Interviewer: What is the target?

Designer: It is a protostome protein containing the C-terminal domain of anaphase-promoting complex subunit 2. The site is mostly helical, with hydrophobic side chains alongside an asparagine and an arginine.

Interviewer: The target sequence is: MFASQVFWSYILGMLTNLGGLSLDRIHSMLRMFALGGVSEAGECTRQQLRHFLEGKLREGQLICEDDLYKLP

The starting binder, a nanobody, is: EVQLVESGGGQVETGGSLRLSCQASGSTSSMGLYAWFRQRPGKEREFVATIYVKKGTLTYGSSVKGRFTISRDNAKSTVYLQMNSLKPEDTAVYYCYAFSSEEDSWGQGTQVTVSS

A model of the two together, with the target as the first chain:
Amino acid sequence: MFASQVFWSYILGMLTNLGGLSLDRIHSMLRMFALGGVSEAGECTRQQLRHFLEGKLREGQLICEDDLYKLP
Amino acid sequence: EVQLVESGGGQVETGGSLRLSCQASGSTSSMGLYAWFRQRPGKEREFVATIYVKKGTLTYGSSVKGRFTISRDNAKSTVYLQMNSLKPEDTAVYYCYAFSSEEDSWGQGTQVTVSS
């Protein structure tokens, strides 16, 4: 719950600044931030991240092209 | 491939300041962000600060916010960490990190020791 709101803010920052990223690159960066002391919550698994991103796709907050997640 | 070389580490008293530098070389034009991490004795490597290349957006770990400042000299491909109000618990090896959509790279680290 609180972890997903933090993850969304990091994902927004990534996509705003880096452009499209694959699931694996987003997951890799989120794991890095978990190592960096910003994670007061448990780790986000790849499957949890995929479900989270699917929700954002359905809500129209993301698009996915050629396996790259992007901001609309 | 990007190579990262840190410098500016050393010994300093509690309350003091240090400025770390990270010189990036190689294919730096493809990097999307740079960051500092640190590894304190007996601890896992932890995030300190990030700077995004395109927009200059900054983020900080909670333990250093307000005391440390990350910055970048666009012309020199150099990333800095200004560390103020240093405490003994800031003693660590500090690593520079670079990230892009394709790859990531780490520097070799520079030691910072804060004496009481």

With each chain numbered sequentially, how are swaps in the binder judged?

Designer: Each effect comes from comparing modelled interfaces, so structures and outcomes alike are computed rather than measured. Every candidate builds on the best design so far, and only improvements carry forward.

Interviewer: The first candidate has G32I in CDR1 and K54R in CDR2. Gly32 grazes target Leu18, and Lys54 grazes target Thr16 and Asn17. What happens?

Designer: Predicted affinity falls. The model cannot place the binder reliably, so there are no contacts to explain why.

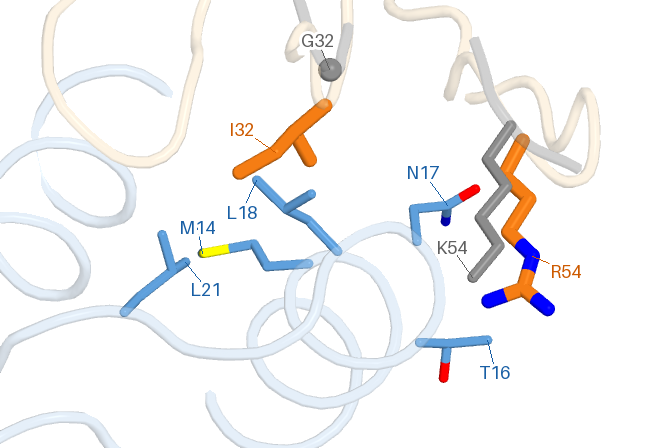
G32I and K54R near target Thr16, Asn17 and Leu18, with old side chains gray, new ones orange and target residues blue. Each close-up shows one of several predicted models, with close polar atoms joined by dashes; the text follows the consensus of the predictions, so the two can differ.

Interviewer: What about G32D with S101T? Gly32 sits by target Leu18, and Ser101 in CDR3 brushes target Gly20, Leu21 and Arg25.

Designer: Predicted affinity holds steady. Asp32 packs against target Leu18 and Thr101 against Leu21, but binder Lys55 and Phe47 lose some packing, perhaps cancelling the gains.

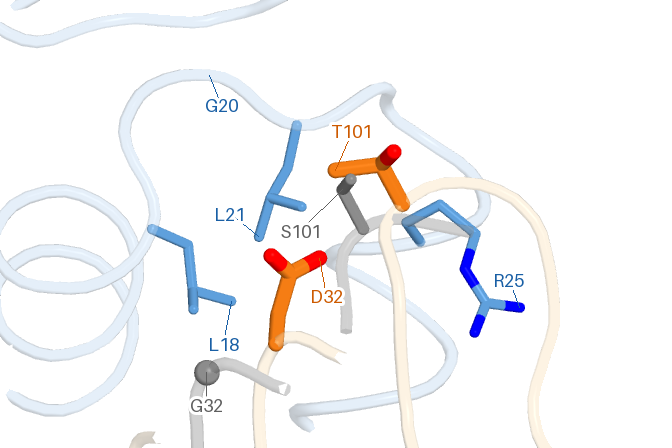
S101T and G32D with target Leu18, Leu21 and Arg25.

Interviewer: In CDR3, Tyr97 rests on target Met32, and Phe99 on target Leu18, Arg25 and Met29. How do Y97D and F99W fare?

Designer: They bring a fall in predicted affinity, and the pose is uncertain. A charged aspartate is probably a poor substitute for a ring lying against methionine.

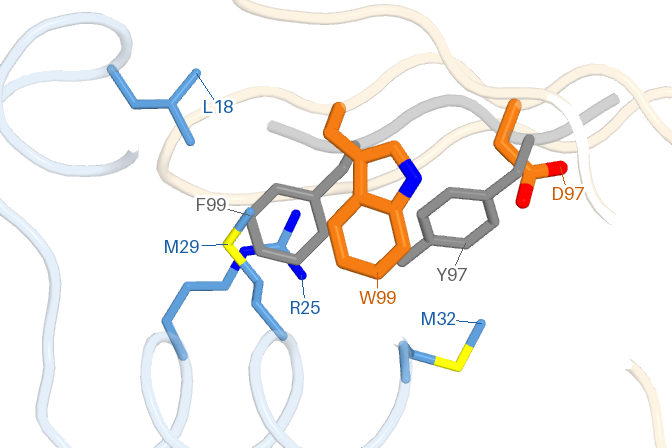
F99W and Y97D with target Leu18, Arg25, Met29 and Met32.

Interviewer: And Y97V, S100E and D104Y? Tyr97 covers target Met32, while Ser100 makes a backbone hydrogen bond to target Arg25, which Asp104 just reaches.

Designer: Again predicted affinity falls, with no dependable pose. Both candidates lacking Tyr97 suffer, suggesting its ring matters, though neither isolates it.

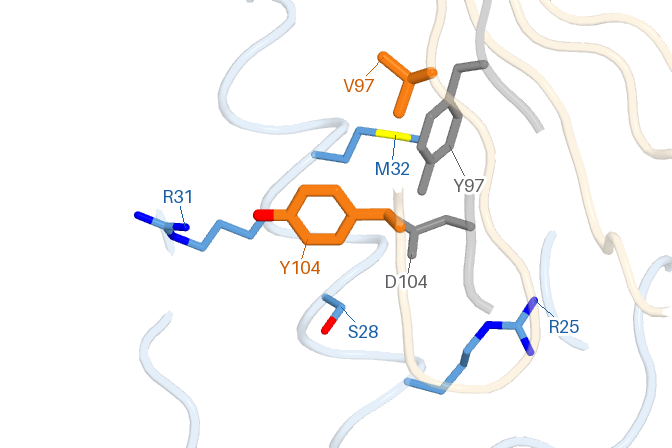
D104Y and Y97V with target Arg25 and Met32.

Interviewer: Next come T57D, S100G and E103D. Thr57 in CDR2 skims target Asn17, and the backbones of Ser100 and Glu103 hydrogen-bond to target Arg25.

Designer: There is little change in predicted affinity. The new residues keep those contacts, plausibly because backbone bonds need no particular side chain.

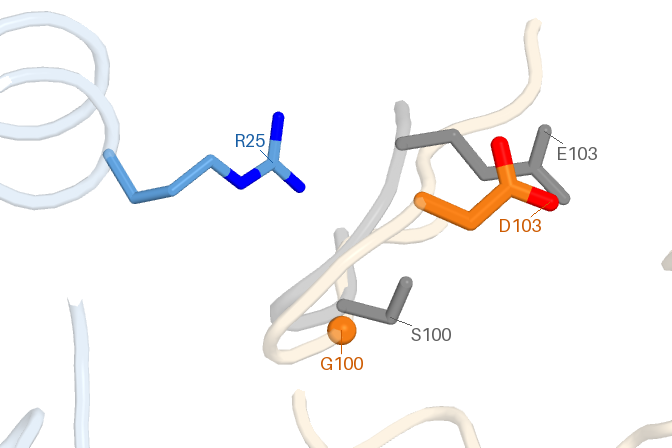
S100G and E103D with target Arg25.

Interviewer: What of G32I, Y52K and S101R? Gly32 and Ser101 touch the target lightly, while Tyr52 in CDR2 lies against target Gly13, Met14, Asn17 and Leu18.

Designer: Predicted affinity falls sharply, and no convincing complex emerges. A flexible lysine probably cannot cover that helix as a flat ring does, although the other swaps may contribute.

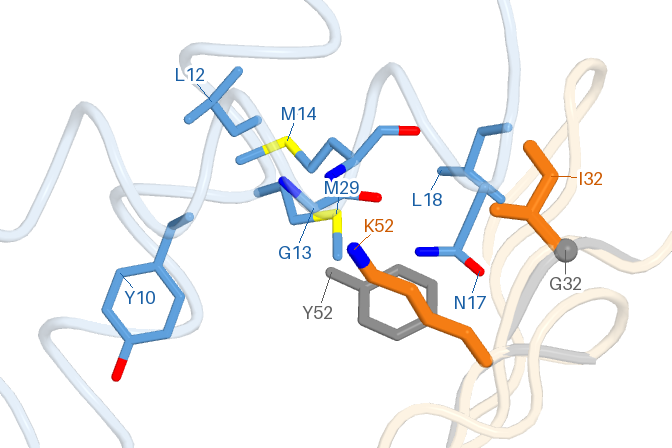
Y52K and G32I, laid onto the earlier pose, with target Gly13, Met14, Asn17 and Leu18.

Interviewer: Suppose T57M accompanies F99W, replacing the threonine near target Asn17 and the ring on target Leu18, Arg25 and Met29?

Designer: Predicted affinity stays level. Trp99 keeps those partners and adds target Leu21, and Met57 meets target Gly13, but binder Glu103 loses its bond to target Arg25. Tryptophan seems tolerated, which points to Y97D in the earlier pairing.

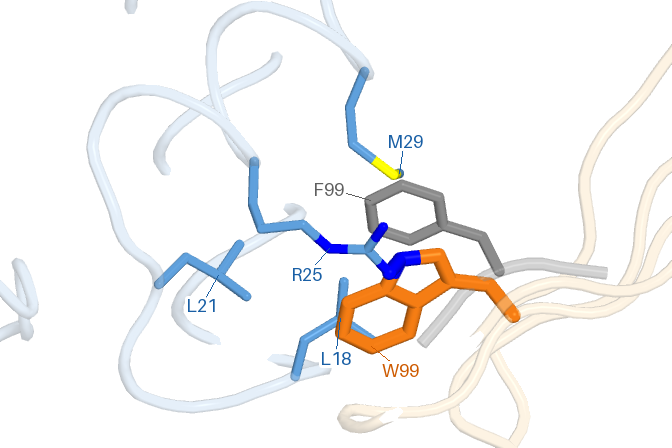
F99W with target Leu18, Leu21, Arg25 and Met29.

Interviewer: Now take L33A, F99Y and E102G. Leu33 in CDR1 shares target Met29 with Phe99, and Glu102 in CDR3 has no stable contact.

Designer: Predicted affinity rises, making this the best design so far. Ala33 only brushes target Leu18, Tyr99 packs against target Leu18 and Arg25, and Gly102's backbone bonds to that arginine in place of Ser100's. Binder Phe37 and Tyr97 also gain target Phe33. Smaller side chains may let the aromatic face settle closer, but no single swap can be credited.

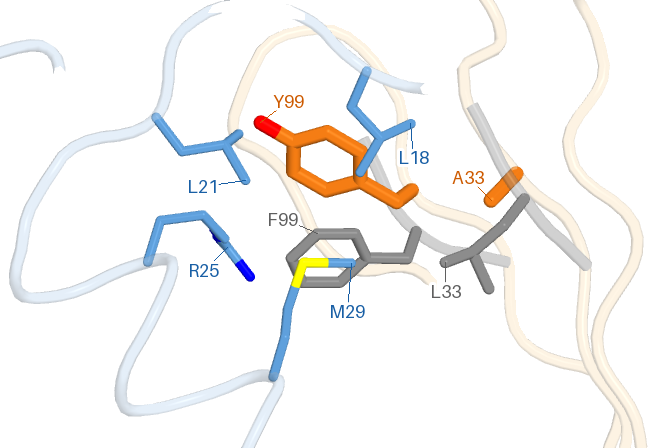
F99Y and L33A with target Leu18, Arg25 and Met29.

Interviewer: From there, what do Y99I, G102N and D104V do? All three old residues engage target Arg25, Asp104 now through a salt bridge.

Designer: The fall in predicted affinity is steep, and the binder has no clear placement. Losing the ring and the charge together may leave that arginine poorly supported.

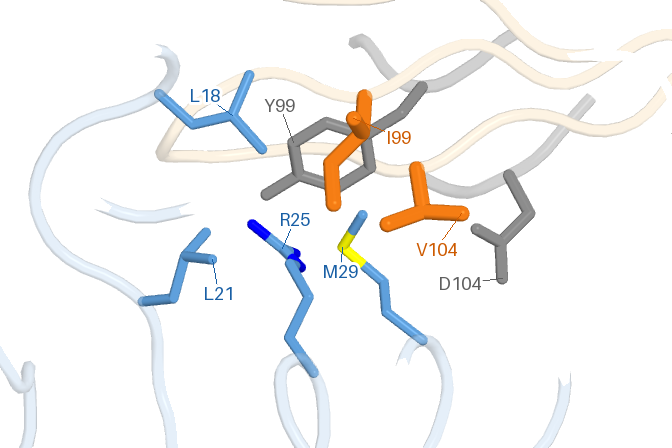
Y99I and D104V with target Leu18, Arg25 and Met29.

Interviewer: And G102L with D104S, changing the residues that give target Arg25 its backbone bond and salt bridge?

Designer: Predicted affinity is about the same, so neither is kept. Both new residues merely graze the arginine, but the backbones of binder Ser100 and Ser101 bond to it instead. The loop apparently has other ways to hold it.

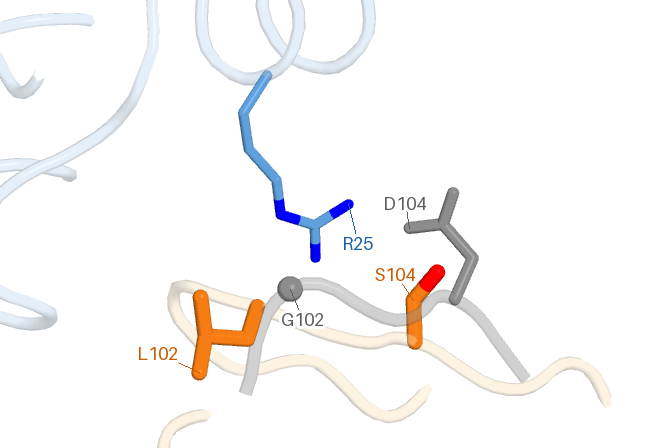
D104S and G102L with target Arg25.

Interviewer: How about M31I and E103R? Met31 in CDR1 has no lasting contact, and Glu103 now only skims target Arg25.

Designer: Here predicted affinity rises, and both swaps carry forward. Neither gains a contact, though binder Lys54 and Lys55 now pack against target Asn17. The effect may be indirect, since the local contacts don't explain it.

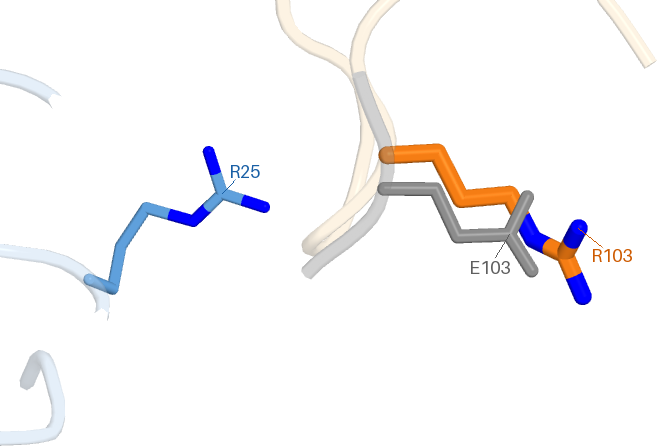
E103R with target Arg25.

Interviewer: In CDR2, Thr50 brushes target Phe33, and Tyr52 covers target Met14, Asn17 and Leu18. What follows from T50Y and Y52N?

Designer: A large fall in predicted affinity, without a trustworthy pose. Asparagine offers little hydrophobic surface, and a ring at position 50 may crowd the interface.

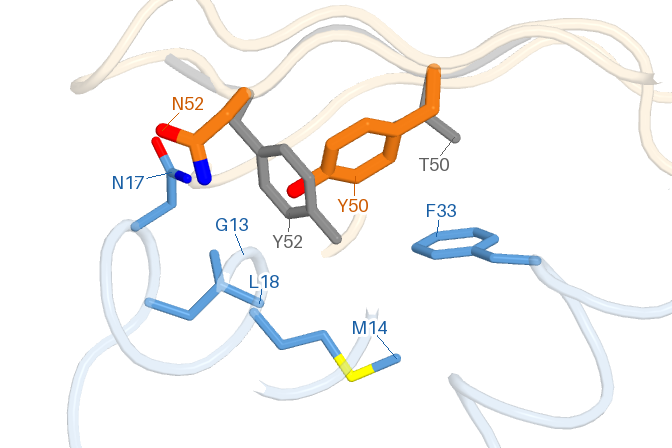
Y52N and T50Y, laid onto the earlier pose, with target Met14, Asn17, Leu18 and Phe33.

Interviewer: What if those same residues change through T50I and Y52L, while D104W replaces the salt bridge partner of target Arg25?

Designer: Predicted affinity again falls heavily, with the pose unresolved. Lysine, asparagine and leucine at position 52 all accompany large losses, suggesting a need for the ring, though it is never swapped alone.

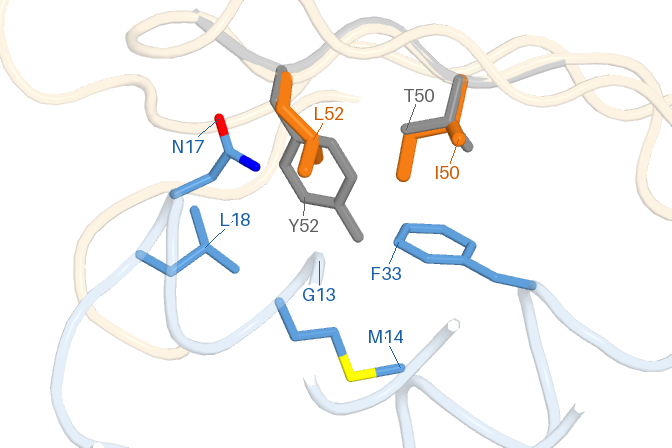
Y52L and T50I, laid onto the earlier pose, with target Met14, Asn17, Leu18 and Phe33.

Interviewer: Consider A33V, K55T and T57S. Ala33 grazes target Leu18. Lys55 lies against target Thr16 and Asn17, and both its backbone and Thr57 hydrogen-bond to that asparagine.

Designer: With these, predicted affinity rises, giving a new best design so far. Val33 packs against target Leu18. Thr55 keeps the backbone bond to target Asn17 and adds another hydrogen bond, while Ser57 lets go. Binder Thr50 gains target Phe33, and binder Tyr52 loses target Met14. Valine's added bulk and threonine's hydroxyl may together outweigh the losses.

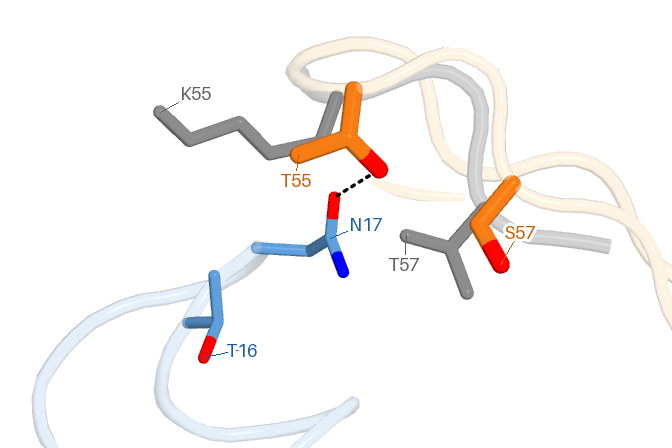
K55T and T57S with target Thr16 and Asn17.

Interviewer: What about G32N and G102F? Gly32 lightly touches target Leu18, and Gly102's backbone bonds to target Arg25.

Designer: Predicted affinity falls a long way. Yet Asn32 packs against that leucine, Phe102 keeps the bond, and the only loss is binder Thr50's packing against target Phe33. The contacts hardly explain so large a drop.

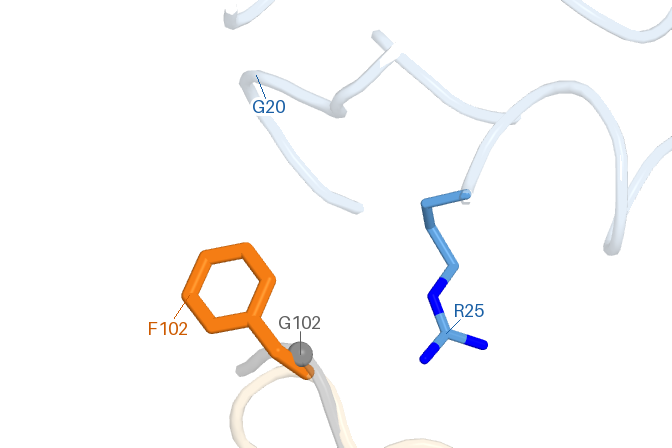
G102F with target Gly20 and Arg25.

Interviewer: And G32R, Y99E and G102I? These replace the same glycines, plus the tyrosine now spanning target Leu18, Leu21, Arg25 and Met29.

Designer: There is a severe fall in predicted affinity, and no reliable pose. Glutamate could in principle pair with the arginine, but probably suits the surrounding leucines and methionine poorly.

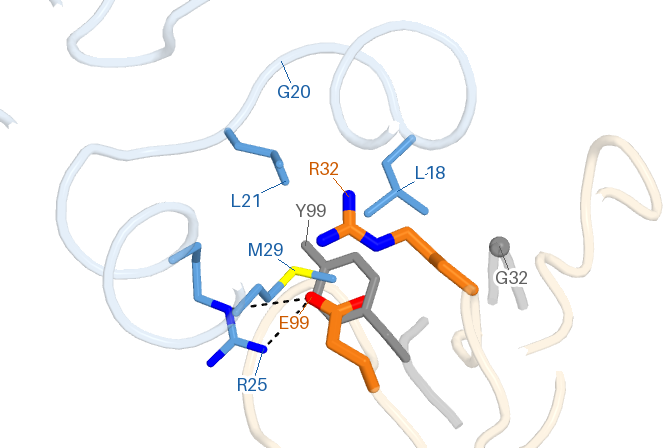
Y99E and G32R with target Leu18, Leu21, Arg25 and Met29.

Interviewer: Which design is best overall?

Designer: The one carrying M31I, L33V, K55T, T57S, F99Y, E102G and E103R. Its predicted affinity is far above the start's, with moderate confidence in the modelled interface. Its sequence is: EVQLVESGGGQVETGGSLRLSCQASGSTSSIGVYAWFRQRPGKEREFVATIYVKTGSLTYGSSVKGRFTISRDNAKSTVYLQMNSLKPEDTAVYYCYAYSSGRDSWGQGTQVTVSS

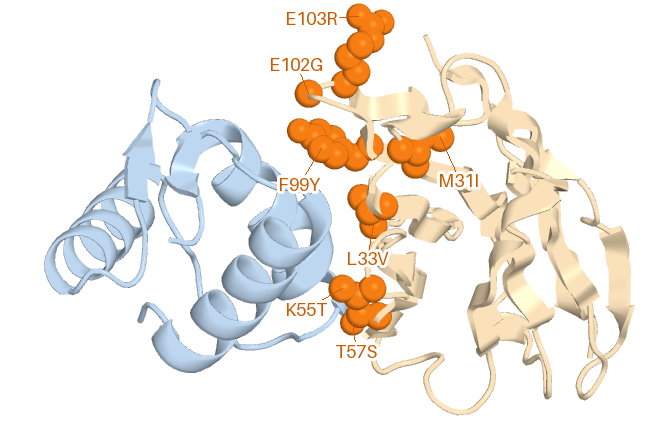
The whole final complex, with the target pale blue, the binder pale orange and side chains that differ from the start as orange spheres.

Interviewer: So what does this target want from a binder?

Designer: The predictions favor aromatic cover for its hydrophobic helices. Binder Tyr52 lies on target Asn17 and Leu18, and Tyr99 spans target Leu18, Leu21, Arg25 and Met29, where phenylalanine or tryptophan also fits. Binder Tyr97 joins framework Phe37, Phe47 and Trp106 around target Met32 and Phe33. Compact side chains, the binder's Val33 and Thr50, fill in beside the rings.

For the polar parts, they favor a short hydrogen-bonding residue such as Thr55 at target Asn17, with binder Lys54 bonding to the backbone of target Thr16. Target Arg25 takes a backbone bond from binder Gly102 and a salt bridge from Asp104, although other CDR3 backbone groups can stand in.

They disfavor non-aromatic residues at binder positions 52, 97 and 99, and give no reason to replace Gly32 or Thr50. Because the swaps always come in groups, each of these preferences remains an inference.